Swaps in an antibody against an Allomuricauda monooxygenase family protein

The target is an antibiotic biosynthesis monooxygenase family protein from an unclassified Allomuricauda, possibly one domain of it.

Target (residues unprefixed): MYVVIYKFEVTQGQEPQFKKAWAKLTKAFMEHASSLGSRLHTDKNGDFIAYAQWPDEETFVQSKSRLPKYAMELGPQMEALCISISIIHRLNVTMDFLKRG

Starting antibody Fv (heavy chain H:, light chain L:, each numbered sequentially): VH: DVQLQESGPSLVKPSQTLSLTCSVTGDSLNIARLSWIRKFPGNRLEYMGYVMEFGVKVYNPSLKSRISITRDTSKNQYYLDLNSVTTEDTATYYCANMADDYWGQGTLVTVSA VL: DIVLTQSPATLSVTPGNSVSLSCRASQSVSNNLHWYQQKSHESPRLLIKYASESASGIPSRFSGSGSGTDFTLSINSVETEDFGMYFCQQVYTRFFTFGGGTKLEIK

Computed backbone of the complex, before any changes:
């Protein structure tokens, strides 16, 4: 199981619109690109951190190309609300003690 | 490892379009932020533009009317088009992944009649 | 645009001596400032990221300091291989910019 940690620096005042755009994109990845889900967090500086879970690295790498045409604009639309988007970690899960919710 | 290689003409006439290709080989997982940078004969660097993680394009305002950066993910290639060139566009052109500090070796493009 | 002003434009130094290169930003960039080295006939190389973090494989004689608008690259005991151009770059805004560069040359 493969995990990607994103950091989003969102343009001041665009945080509600960003959360909506992030949710739309995340649902599209879950529906069309085999995402195992994601969790969005805020840190103490007001930046957003996302934990994104995938079956494997190849599925993640191919994820944007697997989106249907209507969903191809969701990433750019979310990104337009950001100053920056960075992948800060690419991780393989070695032990998993999370409770299923 | 990632390898970046610029290719295209070394000589372009004024008023024409300068077109370059950046070919990416190796681990394509790290090419999410491919940038075009140029170095002028006086050793000044200019950041020309890049493609963001989800495909948004960011262009140097001074070049915005003349520049186009595109990509073909099936070929792992990125393209720079600079329209209406003048002799002031003579420079060494680089493609780079700035996040991971991978640079092509650069290609000198001379604009002259 | 955020303008980065590097000084001096040229710095002549005898190998073994230490030097400091200055980069000043037209507005605060917090710690979002990188330093690059470019030797003759080579591509640029990242030395320092985020004002003070050494990039992978960079000799310890290179160090960075500062925040906000004033930044310094220090080179302790300059070696002959260190001569070339040094550039600062801000990554605070979506559109990145470079400073004008400092040429480090043998005295």
């Amino acid at each position: 199981m493969y995990v990607v940690i994103y950091k989003f620096e969102v343009t001041q005042g665009q945080e509600p619109q960003f959360k909506k755009a992030w949710a739309k994109l995340t649902k599209a990845f879950m529906e069309h690109a085999s995402s195992l889900g994601s969790r969005l967090h805020t840190d103490k500086n007001g930046d957003f951190i996302a934990y994104a879970q995938w079956p494997d690295e190849e599925t993640f790498v191919q994820s944007k190309s697997r989106l249907p045409k209507y969903a191809m604009e969701l990433g750019p639309q979310m990104e337009a609300l950001c100053i920056s988007i960075s992948i800060i970690h690419r991780l393989n899960v070695t032990m998993d003690f999370l409770k299923r919710g | 490892d990632v390898q970046l290689q610029e290719s295209g003409p070394s000589l372009v006439k004024p008023s024409q379009t300068l077109s370059l290709t950046c070919s990416v080989t190796g681990d394509s997982l790290n090419i999410a932020r491919l940038s075009w940078i140029r170095k002028f004969p006086g050793n000044r660097l200019e950041y020309m533009g890049y493609v963001m993680e989800f495909g948004v394009k960011v262009y140097n305002p001074s070049l915005k009317s003349r520049i186009s950066i595109t990509r073909d993910t099936s070929k792992n290639q990125y393209y720079l088009d600079l329209n209406s060139v003048t002799t002031e566009d003579t420079a060494t052109y680089y493609c780079a992944n700035m996040a991971d500090d991978y640079w092509g070796q650069g290609t000198l493009v001379t604009v002259s009649a | 645009d955020i303008v980065l002003t590097q000084s001096p434009a040229t710095l002549s130094v005898t190998p073994g001596n230490s030097v400091s290169l200055s980069c000043r930003a037209s507005q605060s960039v917090s710690n979002n400032l990188h330093w690059y080295q470019q030797k003759s006939h080579e591509s640029p190389r990242l030395l320092i990221k985020y004002a003070s973090e050494s990039a992978s494989g960079i000799p310890s004689r290179f160090s960075g300091s500062g925040s906000g608008t004033d930044f310094t690259l220090s080179i302790n005991s300059v070696e002959t291989e260190d001569f070339g151009m040094y550039f600062c770059q801000q990554v605070y805004t979506r559109f990145f910019t470079f400073g004008g560069g400092t040429k480090l040359e043998i005295k």

Every structure and every change in binding here is a prediction, not a measurement.

1. Problem: Is swapping H:glutamate 53 to aspartate, in CDR-H2, likely to strengthen binding? Solution: No, it probably weakens it greatly. H:Glu53 forms a salt bridge with the target's Lys64, rests against Ile85, and makes backbone hydrogen bonds to Lys64 and Glu79. With aspartate, no reliable complex emerges. The charge is the same, so the shorter reach may be the trouble.

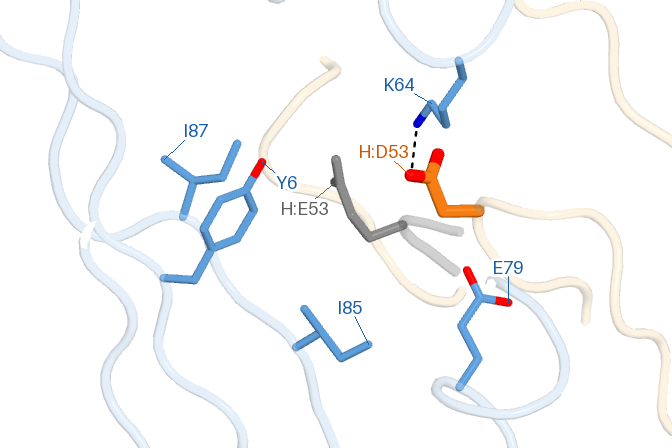
H:Glutamate 53 (old side chain, gray) to aspartate (new, orange), with target residues Lys64, Glu79 and Ile85 in blue. Throughout, dashed lines are the polar contacts of just the one model drawn; the text follows the consensus of the predictions, so the two can differ.

2. Problem: If we change H:phenylalanine 54 to arginine, should we expect the binder to improve? Solution: No, expect a steep decline. The ring lies among Leu25, Lys64, Gly75, Pro76, Met78, Glu79 and Ile85, in a pocket formed largely by helices. The arginine variant has no dependable placement, plausibly because a flexible, charged chain replaces a greasy ring poorly.

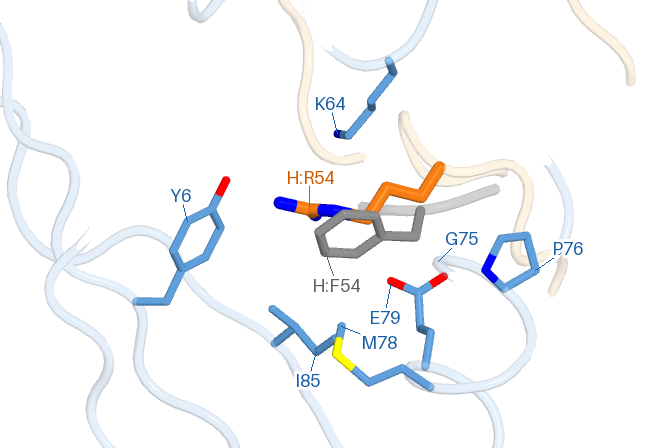
H:Phenylalanine 54 to arginine, overlaid on the earlier pose, with Lys64, Pro76 and Glu79.

3. Problem: Rank H:methionine 52 to phenylalanine against the working design: which binds more strongly? Solution: The variant is predicted to be stronger. Methionine touches only Glu79, whereas the ring also covers Ser84 and Ile85 on a target strand, which may explain the gain. Nearby, H:Ser28 and H:Asn30 take over hydrogen bonding to Arg90 from H:Leu29, and H:Glu53 leaves Ile85. H:Phe52 joins the working design.

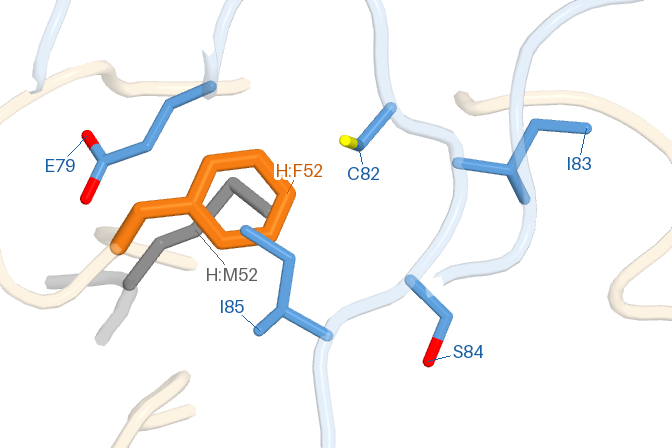
H:Methionine 52 to phenylalanine, with Glu79, Ser84 and Ile85.

4. Problem: Should we expect H:phenylalanine 54 to leave binding intact when swapped to leucine, or to change it? Solution: Expect a change, much for the worse. The ring's pocket now includes Phe29 and Met72 alongside Leu25 and Pro76. Leucine is also hydrophobic, yet yields no trustworthy complex, suggesting that the pocket needs the ring's size and flat shape.

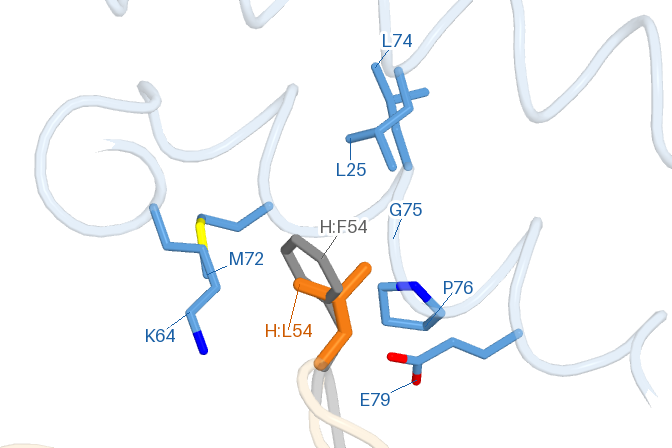
H:Phenylalanine 54 to leucine, overlaid on the earlier pose, with Leu25, Met72 and Pro76.

5. Problem: Is H:phenylalanine 54 to tyrosine likely to strengthen binding? Solution: No, it probably weakens it. Tyrosine keeps the backbone hydrogen bond to Glu79 and most of the packing, but loses Phe29 and Met72. The ring seems to preserve the fit, while its polar hydroxyl may be unwelcome among those nonpolar residues.

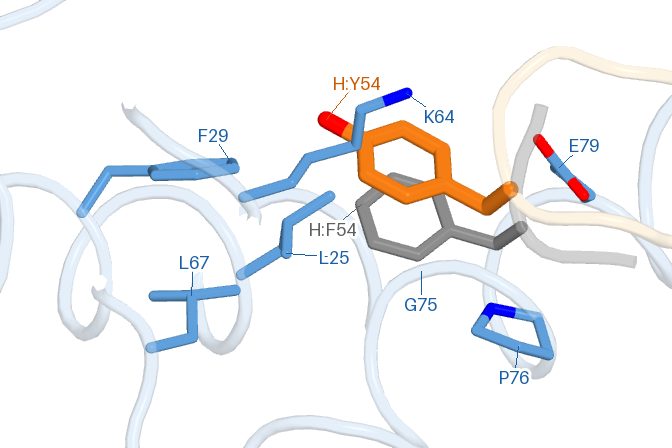
H:Phenylalanine 54 to tyrosine, with Leu25, Phe29, Lys64 and Pro76.

6. Problem: If we introduce H:phenylalanine 52 to serine, should we expect improvement? Solution: No, expect a large decline. Phenylalanine spans Glu79, Ser84 and Ile85, and with serine the antibody finds no convincing position. A small polar side chain presumably leaves that surface uncovered.

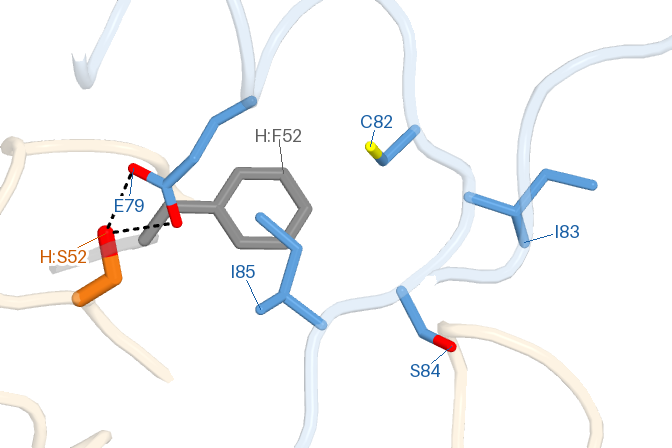
H:Phenylalanine 52 to serine, with Glu79, Ser84 and Ile85.

7. Problem: Which binds more strongly, the working design or its variant with H:glutamate 53 to tyrosine? Solution: The working design, by a wide predicted margin. Here H:Glu53 shows only a backbone hydrogen bond to Glu79, so the contacts do not explain why tyrosine gives no credible complex. Since aspartate also fares badly, both length and charge may matter near Lys64.

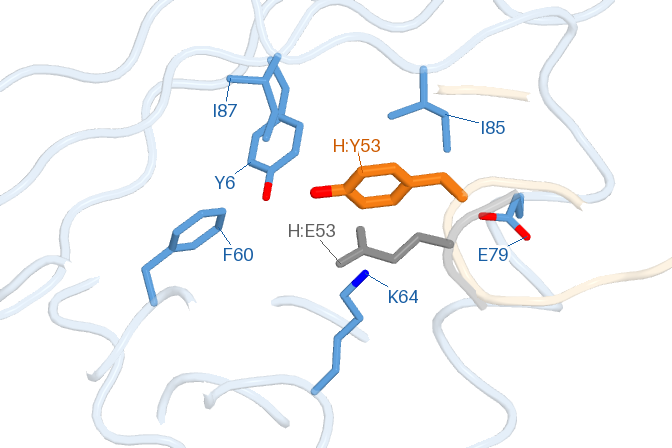
H:Glutamate 53 to tyrosine, with Phe60, Lys64 and Glu79.

8. Problem: Should we expect L:tyrosine 92 to tryptophan, in CDR-L3, to leave binding intact or change it? Solution: It should leave it intact. Either ring only grazes Gln12 and Ile83, so the extra bulk apparently finds little to grip or collide with. The working design keeps L:Tyr92.

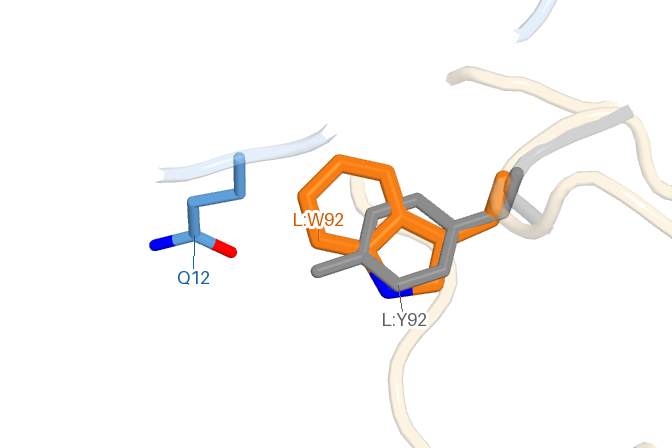
L:Tyrosine 92 to tryptophan, with Gln12.

9. Problem: Is H:glycine 55 to lysine likely to strengthen binding? Solution: No, it probably weakens it severely. The glycine's backbone hydrogen-bonds to Glu79. Lysine could in principle pair with that acid, but no reliable complex forms in the model. The loop may need glycine's conformational freedom, or lack room for a side chain.

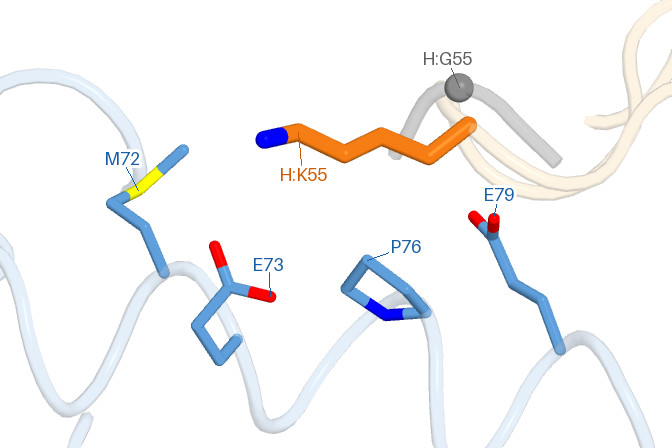
H:Glycine 55 to lysine, overlaid on the earlier pose, with Met72, Glu73, Pro76 and Glu79.

10. Problem: If we change L:phenylalanine 96 to arginine, in CDR-L3, should we expect the binder to improve? Solution: Yes, a large improvement is expected. Phenylalanine lies against Ile83, while arginine merely brushes Ile83 and Ser84. L:Tyr92 gains a hydrogen bond to Gln12, but H:Ala32 leaves Ile85, and backbone bonds from H:Asn30 to Arg90 and H:Gly55 to Glu79 disappear. These contacts do not readily explain so large a gain. L:Arg96 is carried forward.

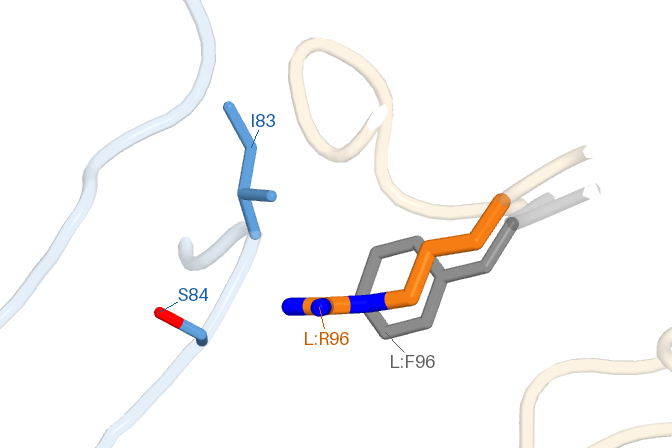
L:Phenylalanine 96 to arginine, with Ile83 and Ser84.

11. Problem: Rank H:phenylalanine 52 to methionine, a reversion, against the working design: which binds more strongly? Solution: The working design is predicted to be stronger. Methionine retains Glu79 but gives up Cys82, Ser84 and Ile85. Although H:Glu53 and H:Phe54 pick up packing, hydrogen bonds from L:Tyr50 to Lys7 and L:Arg94 to the Cys82 backbone are lost. The ring's coverage of the strand again seems valuable.

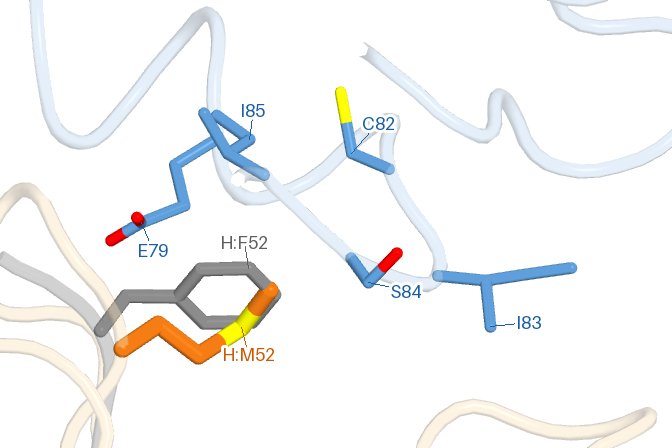
H:Phenylalanine 52 to methionine, with Glu79, Cys82, Ser84 and Ile85.

12. Problem: Should we expect H:phenylalanine 52 to tryptophan to preserve binding or alter it? Solution: Expect it to alter binding, greatly for the worse. Phenylalanine fits against Glu79, Cys82, Ser84 and Ile85, whereas tryptophan leaves the complex unresolved. Taken with serine and methionine, this suggests a space that one ring fills and a double ring overfills.

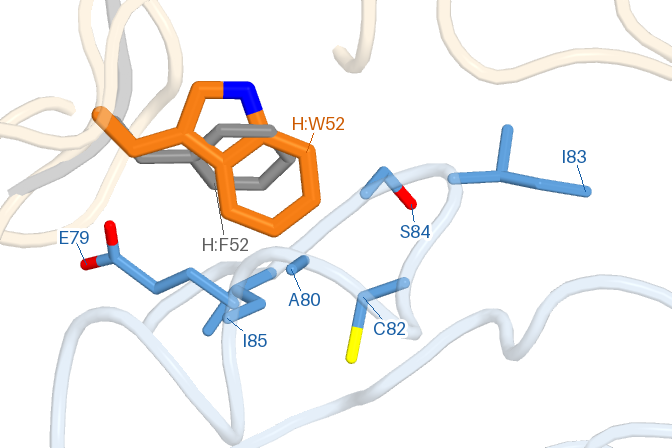
H:Phenylalanine 52 to tryptophan, with Glu79 and Cys82 through Ile85.

13. Problem: Is H:alanine 32 to leucine, in CDR-H1, likely to strengthen binding? Solution: Yes, likely. Alanine makes no lasting contact, while leucine reaches the strand residues Tyr6, Ile85, Ser86 and Ile87, probably covering nonpolar surface that was going unused. H:Leu29 also settles against Arg90, and L:Arg96 hydrogen-bonds to the Ile83 backbone. H:Leu32 enters the working design.

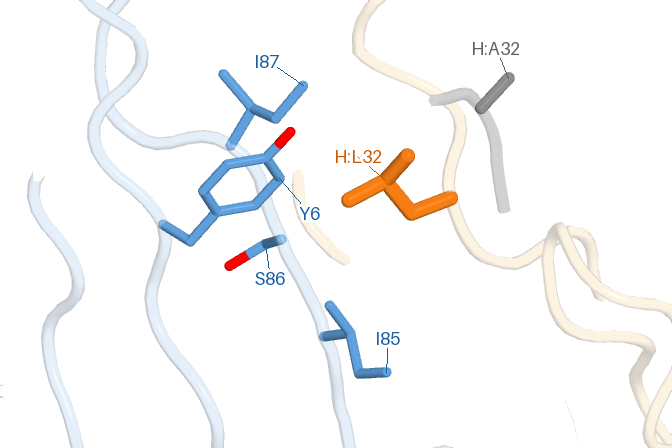
H:Alanine 32 to leucine, with Tyr6, Ile85, Ser86 and Ile87.

14. Problem: If we introduce L:arginine 94 to serine, in CDR-L3, should we expect improvement? Solution: No, expect a sharp decline. Arginine hydrogen-bonds to the backbone of Glu79, Ala80 and Cys82, where a helix gives way to a strand, and lies along Ala80, Cys82 and Ile83. Serine produces no dependable complex and is presumably too short to reach those partners.

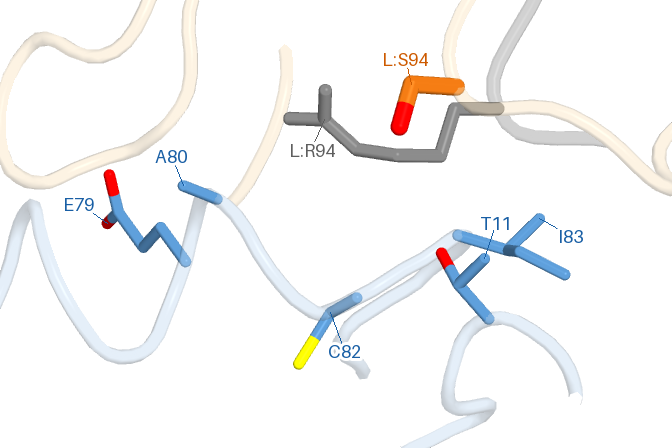
L:Arginine 94 to serine, with Glu79, Ala80, Cys82 and Ile83.

15. Problem: Which binds more strongly, the variant with L:arginine 94 to glutamate or the working design? Solution: The working design, by far, in the prediction. The variant cannot be placed with any certainty. Backbone carbonyls at a helix end favor a positive hydrogen-bond donor such as arginine, and glutamate would likely repel them.

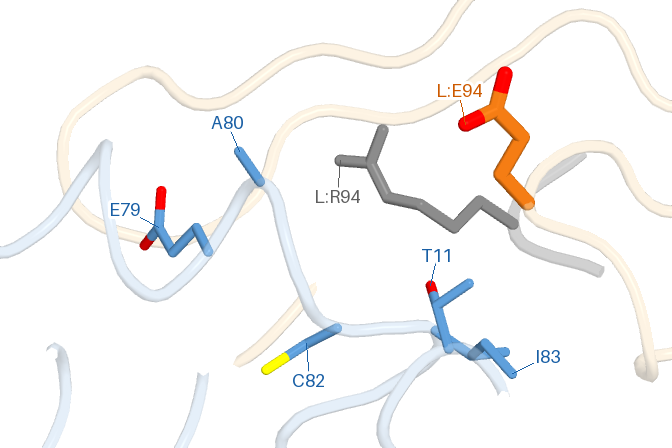
L:Arginine 94 to glutamate, overlaid on the earlier pose, with Glu79, Ala80 and Cys82.

16. Problem: Should we expect L:arginine 94 to tyrosine to leave binding intact or change it? Solution: Expect a change, much for the worse. Again no convincing complex appears. Tyrosine offers bulk and a hydroxyl, but probably cannot reproduce arginine's charge and fan of hydrogen bonds to Glu79, Ala80 and Cys82.

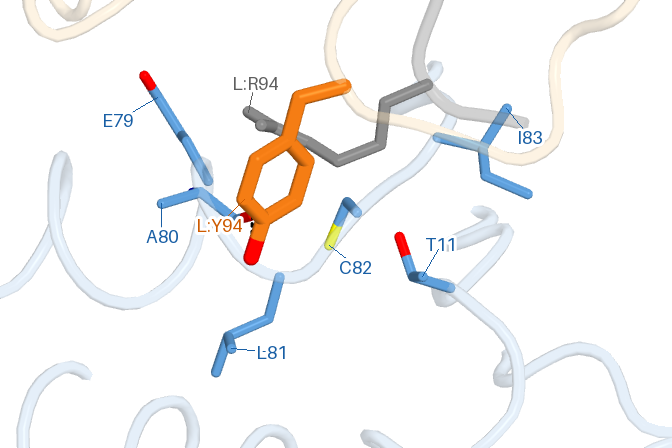
L:Arginine 94 to tyrosine, with Glu79, Ala80, Cys82 and Ile83.

17. Problem: Is H:leucine 32 to arginine likely to strengthen binding? Solution: No, it is probably neutral. Arginine loses Tyr6 but still lies on Ile85, Ser86 and Ile87. Its hydrocarbon stem may stand in for leucine, suggesting that reach matters more here than strict hydrophobicity. H:Leu32 stays.

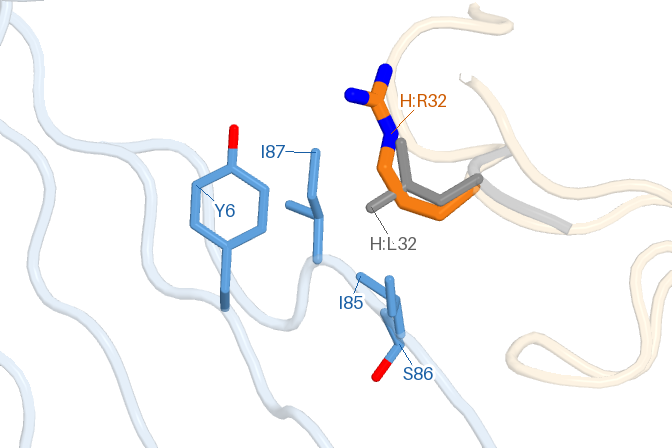
H:Leucine 32 to arginine, with Tyr6, Ile85, Ser86 and Ile87.

The best design overall comes from step 13 and combines H:alanine 32 to leucine, H:methionine 52 to phenylalanine and L:phenylalanine 96 to arginine. It is predicted to bind far better than the start, with a confidently modelled interface.

Final design: VH: DVQLQESGPSLVKPSQTLSLTCSVTGDSLNILRLSWIRKFPGNRLEYMGYVFEFGVKVYNPSLKSRISITRDTSKNQYYLDLNSVTTEDTATYYCANMADDYWGQGTLVTVSA VL: DIVLTQSPATLSVTPGNSVSLSCRASQSVSNNLHWYQQKSHESPRLLIKYASESASGIPSRFSGSGSGTDFTLSINSVETEDFGMYFCQQVYTRFRTFGGGTKLEIK

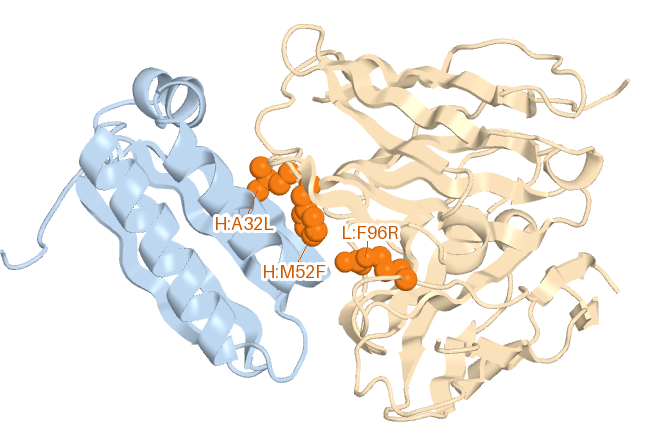
The whole final complex, with the target pale blue, the binder pale orange and the side chains changed from the start as orange spheres.

What does this target want from a binder? The predictions favor phenylalanine at H:54, in the helical pocket around Leu25, Met72 and Pro76, and another at H:52, covering Glu79 and the strand from Cys82 to Ile85. They favor keeping H:Glu53 near Lys64 and H:Gly55 beside it in the loop. At H:32 they favor a side chain long enough to reach Ile85 through Ile87, with leucine and arginine serving about equally. In the light chain, they favor L:Arg94 against the backbone of Glu79, Ala80 and Cys82, and L:Arg96 beside Ile83, though the reason for the latter's large gain is uncertain.

The predictions argue against leucine, arginine or even tyrosine at H:54, against a smaller, more flexible or bulkier residue at H:52, and against every replacement tried at H:53, H:55 and L:94. Enlarging L:Tyr92, at the edge of the interface, brings no predicted benefit.